The starting design is a nanobody modelled against an archaeal transcription factor zinc-finger domain-containing protein.

Target sequence: MTTKSLTPEEFEEFLRIGRHVVESEHKQMPRVCPHCGGKMIFKLQSLVKEPEPGDVLVYECDTCGEKVERFFAFPEEYARYFKRSQEEQH

Starting nanobody: DVQLQASGGGSVQAGGSLRLSCVASQNILRFFYMGWYRQVPGSQRERVALIISEFTSYAGSVEGRFTISRDNAKNSIYLQMNNLKPEDSAVYYCRAEGAGDYWGQGTQVTVSS

Backbone model:
């Protein structure tokens, strides 16, 4: 297990930026199914480091099961946190 | 539809240890962050420890004594509390934020001199 401790000030900034980033990602996902017009439901958010730090979001239609999966690279001011943690093996 | 169940509180003498657990009813990877807060009567809830991805943050008063950890397979976070002091006495709450803001019911920690 490889956790890294940030100072309270560093963590507040990390949290502030991250919350804005995640909110922006969800705003870009469809809420209406592109296939059938049904409701798209948030299913999964996974942090990935390849090809670069970012989130994979998955939404799925509650009517026809159509999935929309999109990758959102982190902006540099957020991504730099994850580049600093490149020492661990997972 | 998200439930957080905190447990592990109790009474100990100063210098003792406790381990708090918080189990989520859903995959905790869906949350932006999770953490522990505490509250004494008449005060606001104060942040104790947060975890987001591989990063952690602690209140200064608990740093070096408390450790937050996460077990994704068990959908749980923990707070290992060592070298407890009377001023650590409080109700401890777990929190998860991400597509909503969720709180557990709290667990009482009482540390006697």
């Amino acid at each position: 297990m490889t956790t890294k401790s940030l100072t309270p000030e560093e963590f507040e900034e990390f949290l502030r930026i991250g919350r804005h980033v995640v909110e922006s990602e969800h705003k870009q996902m469809p809420r209406v199914c592109p296939h059938c017009g049904g409701k798209m439901i948030f299913k999964l958010q996974s942090l990935v480091k390849e090809p670069e730090p970012g989130d994979v979001l998955v939404y799925e239609c509650d009517t026809c099961g159509e999935k929309v999966e999109r990758f959102f690279a982190f902006p540099e001011e957020y991504a730099r946190y994850f580049k600093r943690s490149q020492e661990e093996q997972h | 539809d998200v439930q957080l169940q905190a447990s592990g509180g109790g009474s100990v003498q100063a210098g003792g240890s406790l381990r708090l657990s918080c189990v989520a009813s859903q995959n905790i990877l869906r949350f932006f962050y999770m953490g522990w807060y505490r509250q004494v009567p008449g005060s606001q809830r104060e942040r104790v420890a947060l975890i987001i991805s591989e990063f952690t943050s602690y209140a200064g008063s608990v740093e070096g004594r408390f450790t937050i950890s996460r077990d994704n397979a068990k959908n749980s976070i923990y707070l290992q509390m060592n070298n407890l002091k009377p001023e650590d006495s409080a109700v401890y709450y777990c929190r998860a934020e991400g597509a909503g803001d969720y709180w557990g019911q709290g667990t009482q920690v009482t540390v006697s001199s």

Every structure and outcome here is computed, with no binding experiment behind it. Numbering runs sequentially along each chain rather than by an antibody scheme, and mutations always belong to the binder.

The binder's CDR2 loop lies along the target's N-terminal stretch, where binder Glu54 and Thr56 make backbone hydrogen bonds. Binder Leu50, Ile52, Phe55 and Ser57 cover a helical patch around target Phe11 and Phe14, and binder Phe32 and Tyr33 sit further along that helix. Binder Arg30 and Ala99 meet target Phe42, while binder Arg47 and Glu97 form salt bridges with target Glu12 and Arg19, respectively.

## Step 1

Problem: How does Phe32 to Trp, in CDR1, affect the bound state?

Solution: Its predicted stability is essentially unaltered, so the starting design remains the current lead. Either ring rests on target Leu15, Gly18, Arg19 and Val22. Tryptophan adds a hydrogen bond to target Tyr78, but the pose shifts and binder Phe55 leaves target Phe82, perhaps cancelling the gain.

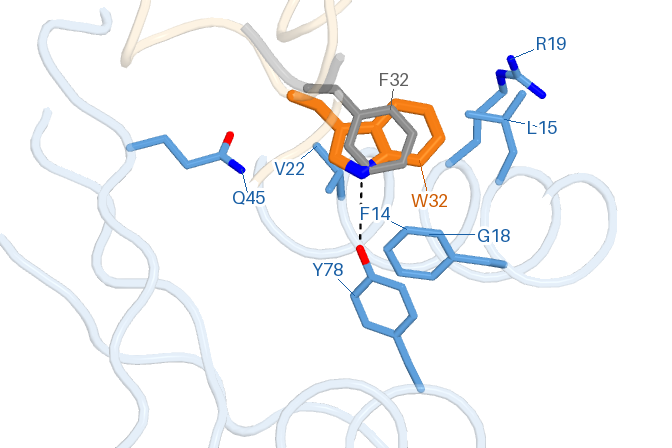
Phe32 to Trp near target Leu15, Arg19 and Tyr78, with the old side chain gray, the new one orange and target residues blue. The close-ups each come from a single predicted structure, whose polar contacts are dashed; the discussion ignores those that don't recur across predictions.

## Step 2

Problem: Is Ile52 to Ser, in CDR2, affinity-enhancing, affinity-reducing or neutral?

Solution: Affinity-enhancing, by prediction, and it becomes the current lead. Isoleucine presses against target Phe11 and Phe14, whereas serine only grazes them. Binder Ser57 gains a hydrogen bond to the target Leu6 backbone, binder Glu54 reaches target Phe82, and binder Phe55 trades that residue for target Phe11. Removing a branched side chain may let the loop settle.

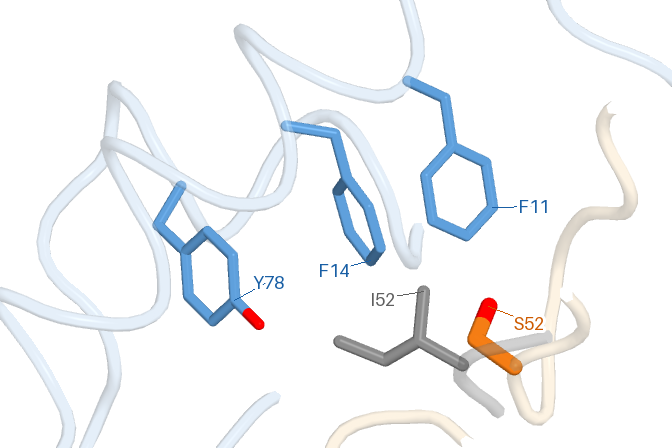
Ile52 to Ser beside target Phe11, Phe14 and Tyr78.

## Step 3

Problem: Which binds more strongly, the current lead or a variant with Leu50 to Ile, Ser52 to Glu and Tyr58 to Asn?

Solution: The current lead is predicted to. The variant cannot be placed reliably, so its contacts are unknown. A carboxylate beside target Phe11 and Phe14 could be costly to bury, but no single mutation can be blamed.

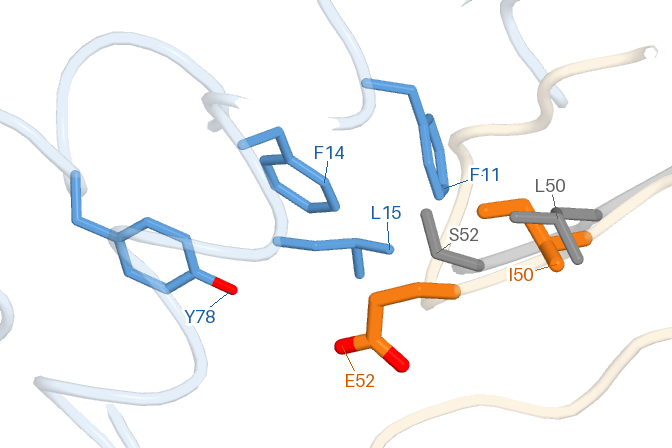
Ser52 to Glu and Leu50 to Ile near target Phe11, Phe14 and Leu15.

## Step 4

Problem: Together, are Leu29 to Tyr, Tyr33 to Lys and Phe55 to Leu expected to enhance or reduce affinity?

Solution: They are expected to do neither, and are dropped. Binder residue 29 still skims target Gln45, and lysine keeps the contact with target Leu15, plausibly through its hydrocarbon stem. Binder Leu55 retains most of the ring's partners, exchanging target Tyr81 for Phe82.

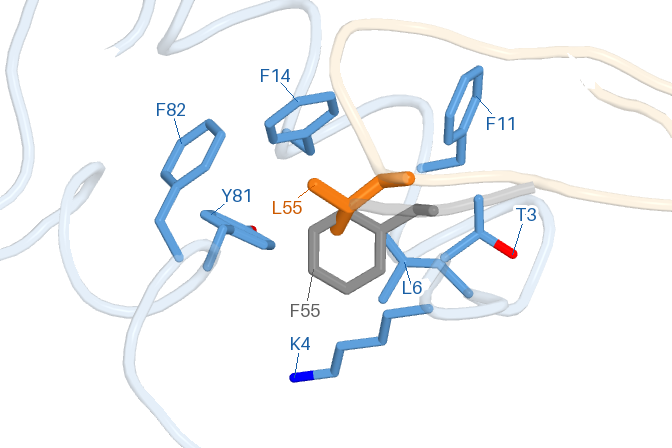
Phe55 to Leu among target Leu6, Phe11, Phe14, Tyr81 and Phe82.

## Step 5

Problem: What does Ser52 to Val do to the bound state?

Solution: The modelled complex is destabilised, and serine stays. Valine gains packing against target Phe11, Phe14 and Leu15, but binder Glu54 and Thr56 lose their backbone hydrogen bonds with target Lys4. Like isoleucine, valine branches at the beta carbon, suggesting that bulk so near the backbone disturbs this loop.

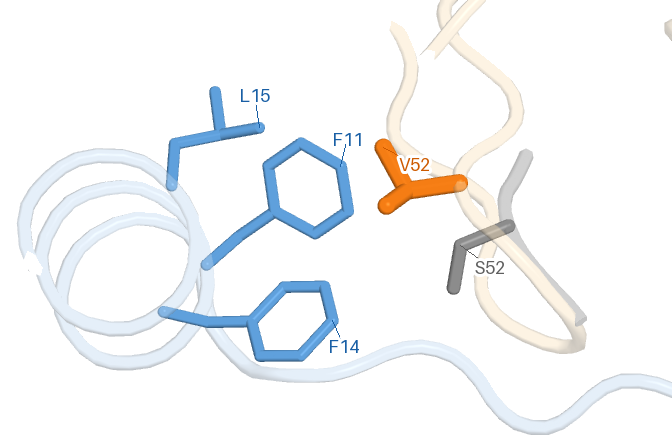
Ser52 to Val beside target Phe11, Phe14 and Leu15.

## Step 6

Problem: How would you classify the combination of Ile51 to Leu, Thr56 to Leu and Tyr58 to Thr?

Solution: Neutral in predicted affinity, so the current lead stands. Binder Leu56 keeps the backbone bonds to target Lys4 and Leu6 and extends its packing from target Thr3 to Ser5. Binder positions 51 and 58 remain at the fringe of the interface.

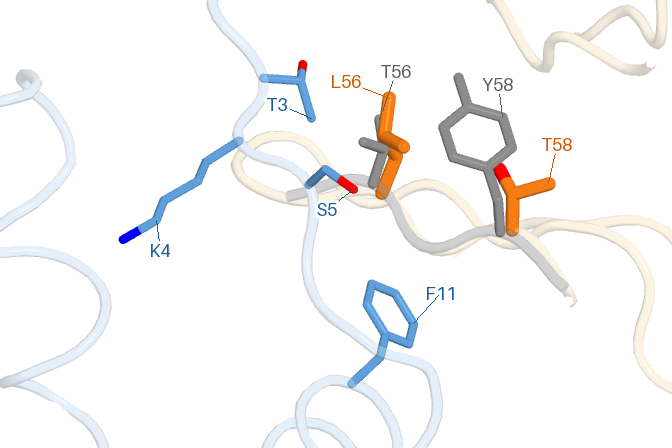
Thr56 to Leu and Tyr58 to Thr near target Thr3, Lys4 and Ser5.

## Step 7

Problem: How does Ser57 to Asp rank against the current lead?

Solution: The current lead binds more strongly in the prediction. Its serine lies against target Phe11 and hydrogen-bonds to the target Leu6 backbone. The variant yields no trustworthy pose, though a charged group unable to donate that bond seems a poor substitute.

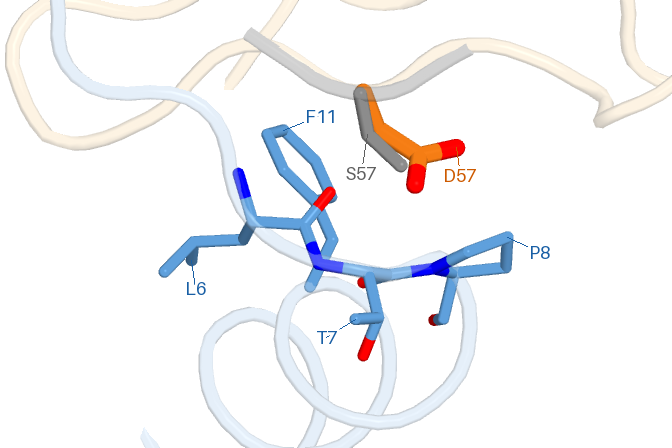
Ser57 to Asp, laid onto the earlier design's pose, near target Leu6 and Phe11.

## Step 8

Problem: Should Ser57 to Val enhance or reduce affinity?

Solution: It is expected to reduce it, and serine is retained. Valine still contacts target Phe11 but has no hydroxyl for the target Leu6 backbone. Since this replacement is uncharged, the missing hydrogen bond is a likely explanation.

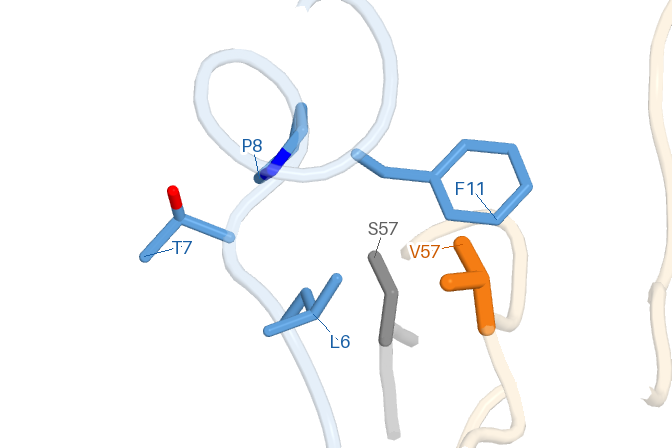
Ser57 to Val near target Leu6, Thr7, Pro8 and Phe11.

## Step 9

Problem: How would you characterise the joint impact of Leu29 to Gln and Ser52 to Leu?

Solution: The bound state is predicted to be stabilised, and both enter the current lead. Glutamine, like its predecessor, only brushes target Gln45. Binder Leu52 now rests on target Phe14, while binder Phe55 swaps target Phe11 for Phe82. Leucine branches further out than valine and may supply packing without crowding the backbone, although the two mutations are not separated.

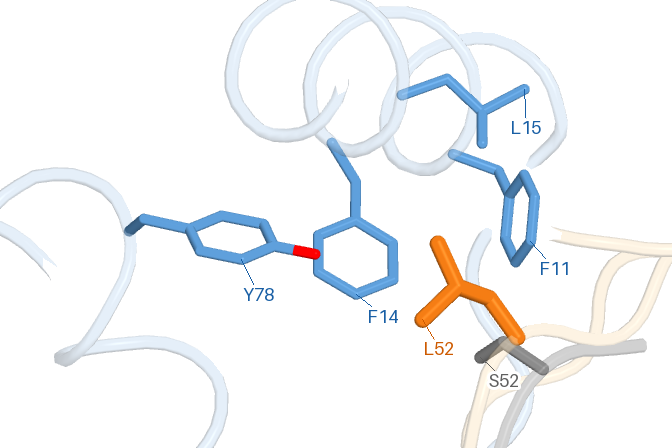
Ser52 to Leu near target Phe11, Phe14, Leu15 and Tyr78.

## Step 10

Problem: Would you call Thr56 to Val enhancing, reducing or neutral?

Solution: Enhancing for computed affinity, and it is carried forward. A methyl replaces the hydroxyl, preserving the backbone bonds to target Lys4 and Leu6 and adding contact with target Ser5 alongside Thr3. Leucine also reaches that serine in step 6 without a net gain, so valine's compact, strand-friendly shape may matter.

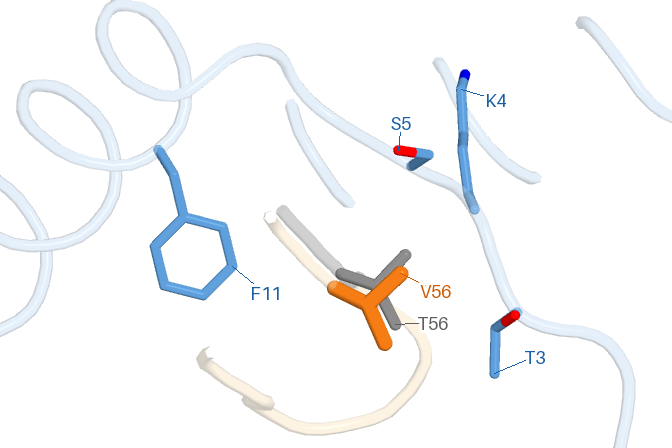
Thr56 to Val alongside target Thr3, Lys4 and Ser5.

## Step 11

Problem: Which binds more strongly, Leu52 to Tyr or the current lead?

Solution: The current lead, by a wide predicted margin. Both side chains lean on target Phe14, and binder Arg47 even gains packing with target Glu12. The contacts do not explain the drop; the rigid, polar-tipped ring may fit poorly.

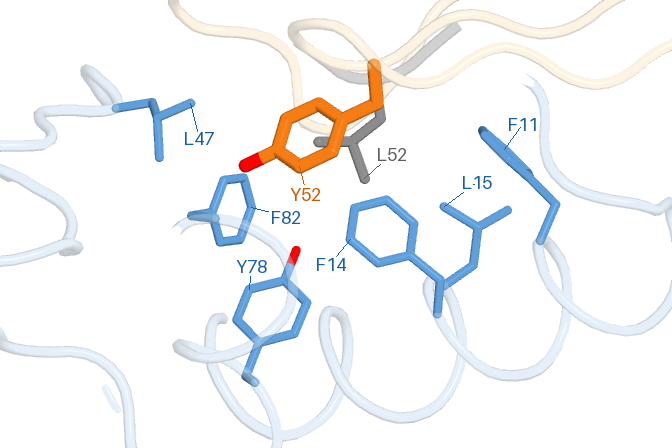
Leu52 to Tyr among target Phe14, Leu47, Tyr78 and Phe82.

## Step 12

Problem: Is Ser53 to Leu, in CDR2, expected to raise or lower affinity?

Solution: It is expected to lower it sharply, so serine stays. Serine hardly reaches target Leu47 and Phe82, while leucine packs against both. That apparently favourable contact leaves the loss unexplained, unless the loop needs a small or polar residue here.

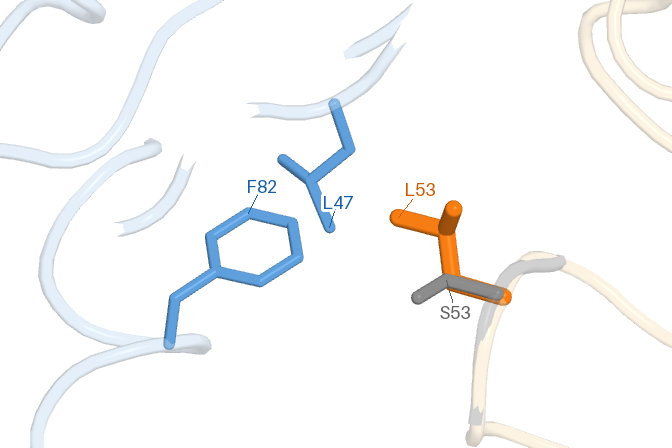
Ser53 to Leu beside target Leu47 and Phe82.

## Step 13

Problem: What happens to the bound state with Leu50 to Ala and Tyr58 to Phe?

Solution: Its modelled stability is about the same, and neither is kept. Alanine still meets target Phe11, which binder Tyr33 and Leu52 now also contact, possibly compensating for the lost bulk. Binder residue 58 stays peripheral, near target Leu6 and Pro8.

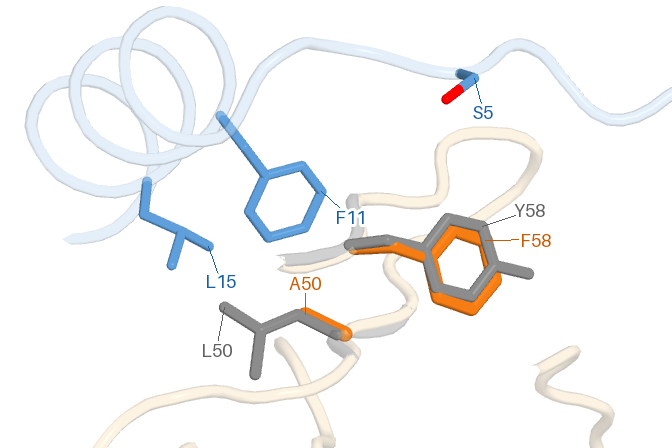
Tyr58 to Phe and Leu50 to Ala near target Ser5, Phe11 and Leu15.

## Step 14

Problem: How would you classify Leu50 to Tyr paired with Leu52 to Arg?

Solution: Affinity-reducing in the prediction, so both leucines remain. Each new side chain adds contact with target Leu15, and arginine hydrogen-bonds to target Tyr78. Crowding or burying a charge in this hydrophobic patch may outweigh those additions.

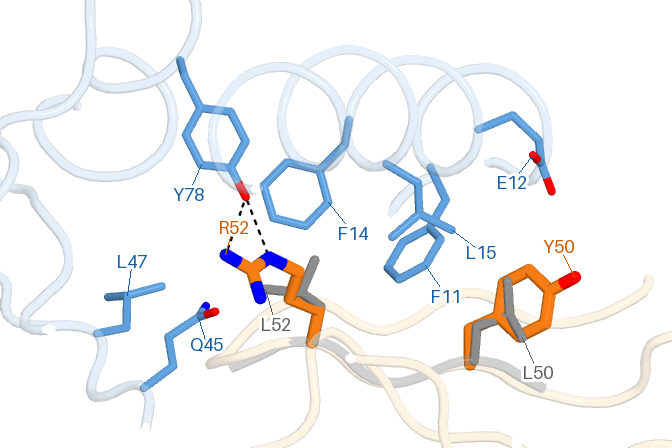
Leu52 to Arg and Leu50 to Tyr near target Phe11, Phe14, Leu15 and Tyr78.

## Step 15

Problem: How does a variant with Arg30 to Phe, Tyr33 to His and Ala99 to Pro rank against the current lead?

Solution: The variant is predicted to bind more strongly and takes over. Binder Phe30 in CDR1 and Pro99 in CDR3 keep the contact with target Phe42, perhaps suiting its nonpolar ring better, and binder His33 stays on target Leu15. Binder Gln29 gains a backbone hydrogen bond with target Gln45 and a hydrogen bond to target Ser46, while binder Glu97 adds packing against target Arg19. The credit belongs to the set.

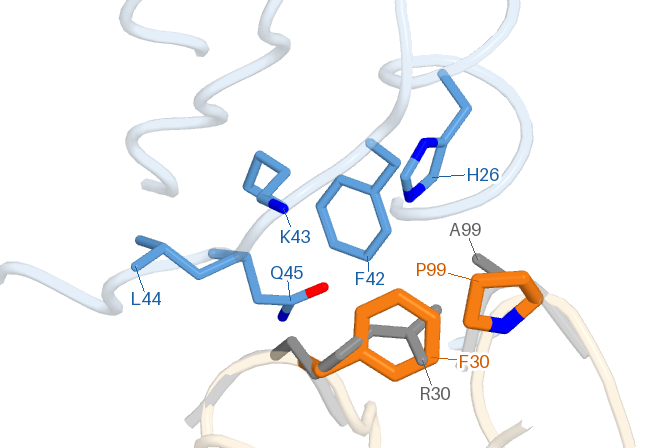
Arg30 to Phe and Ala99 to Pro near target Phe42, Leu44 and Gln45.

## Step 16

Problem: In this new background, is Ser53 to Leu expected to enhance or reduce affinity?

Solution: A large reduction is again expected, and it is dropped. Leucine once more engages target Leu47 and Phe82, but now binder Glu54 and Phe55 lose their contacts with target Ser85. The repeat suggests a constraint at the position itself.

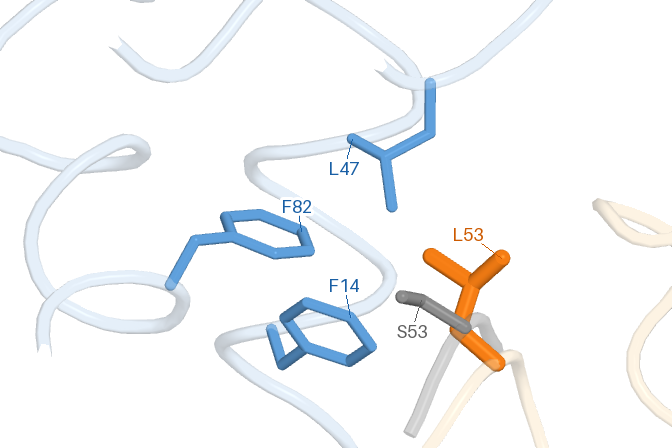
Ser53 to Leu near target Phe14, Leu47 and Phe82.

## Step 17

Problem: How does the bound state respond to Phe55 to Val?

Solution: Its computed stability is little changed, so phenylalanine stays. Valine gives up target Lys4, Tyr81, Phe82 and Ser85, keeps Leu6 and Phe14, and gains Phe11. Neighbours may compensate: binder Leu52 reaches target Phe82, and binder Ser57 bonds to the target Thr7 backbone.

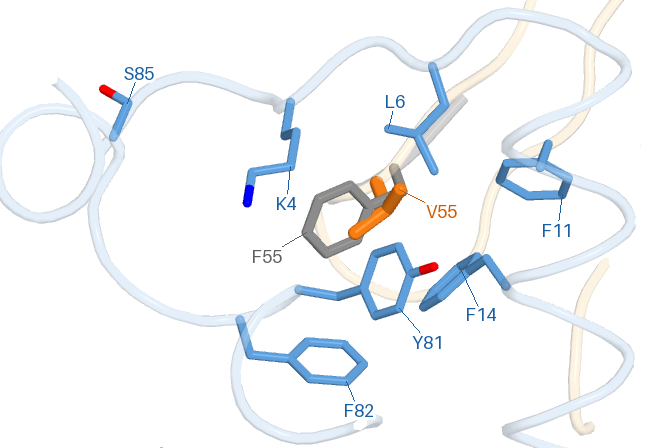
Phe55 to Val among target Leu6, Phe11, Phe14 and Tyr81.

## Step 18

Problem: Is Phe32 to Tyr with Ser57 to Gly enhancing, reducing or neutral?

Solution: Strongly reducing for predicted affinity, so the current lead stands. Tyrosine hydrogen-bonds to the backbone of target Leu15 and Arg19 but loses packing on Leu15. Glycine forfeits the bond to target Leu6 and most contact with target Phe11. This fits the earlier losses at binder position 57, though either mutation could contribute.

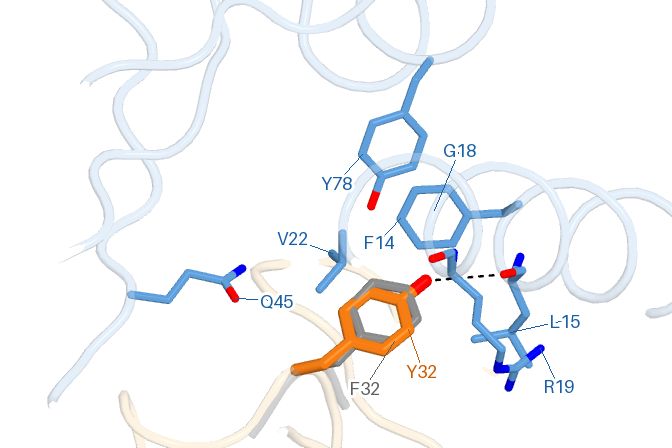
Phe32 to Tyr near target Leu15, Gly18, Arg19 and Val22.

## What the target wants

The best design comes from step 15 and is predicted to bind far better than the start. It carries Leu29 to Gln, Arg30 to Phe, Tyr33 to His, Ile52 to Leu, Thr56 to Val and Ala99 to Pro, and its interface is modelled with confidence.

Final nanobody: DVQLQASGGGSVQAGGSLRLSCVASQNIQFFFHMGWYRQVPGSQRERVALILSEFVSYAGSVEGRFTISRDNAKNSIYLQMNNLKPEDSAVYYCRAEGPGDYWGQGTQVTVSS

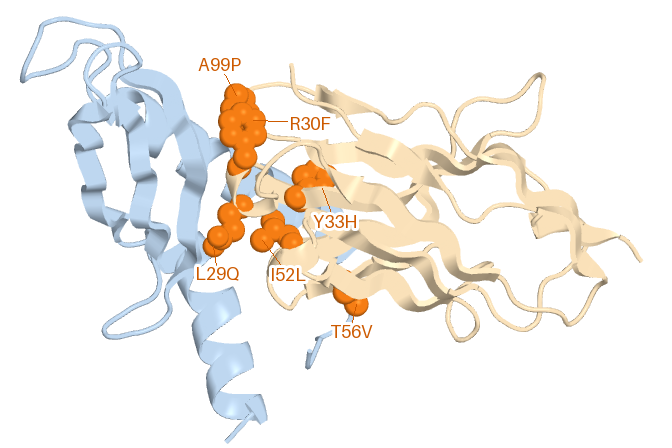
The whole final complex, with the target pale blue, the binder pale orange and side chains that differ from the start as orange spheres.

The predictions favour a CDR2 whose backbone, at positions 54 and 56, pairs with target Lys4 and Leu6. They prefer valine at binder position 56 and a hydrogen-bonding serine at 57. Over target Phe11 and Phe14 they favour moderate hydrophobic bulk: leucine at binder position 52, with more latitude among nonpolar residues at 50 and 55.

Elsewhere, the favoured design sets an aromatic ring at binder position 32 against the target helix, pairs binder Glu97 with target Arg19, places nonpolar rings at binder positions 30 and 99 against target Phe42, and hydrogen-bonds binder Gln29 to the target strand.

The predictions argue against leucine at binder position 53, against replacing binder Ser57, and against beta-branched residues or tyrosine at binder position 52. Charge there also looks unfavourable, though it is tried only in combinations. Above all, they favour side chains that fit CDR2 and preserve its hydrogen bonds over those that merely add contact.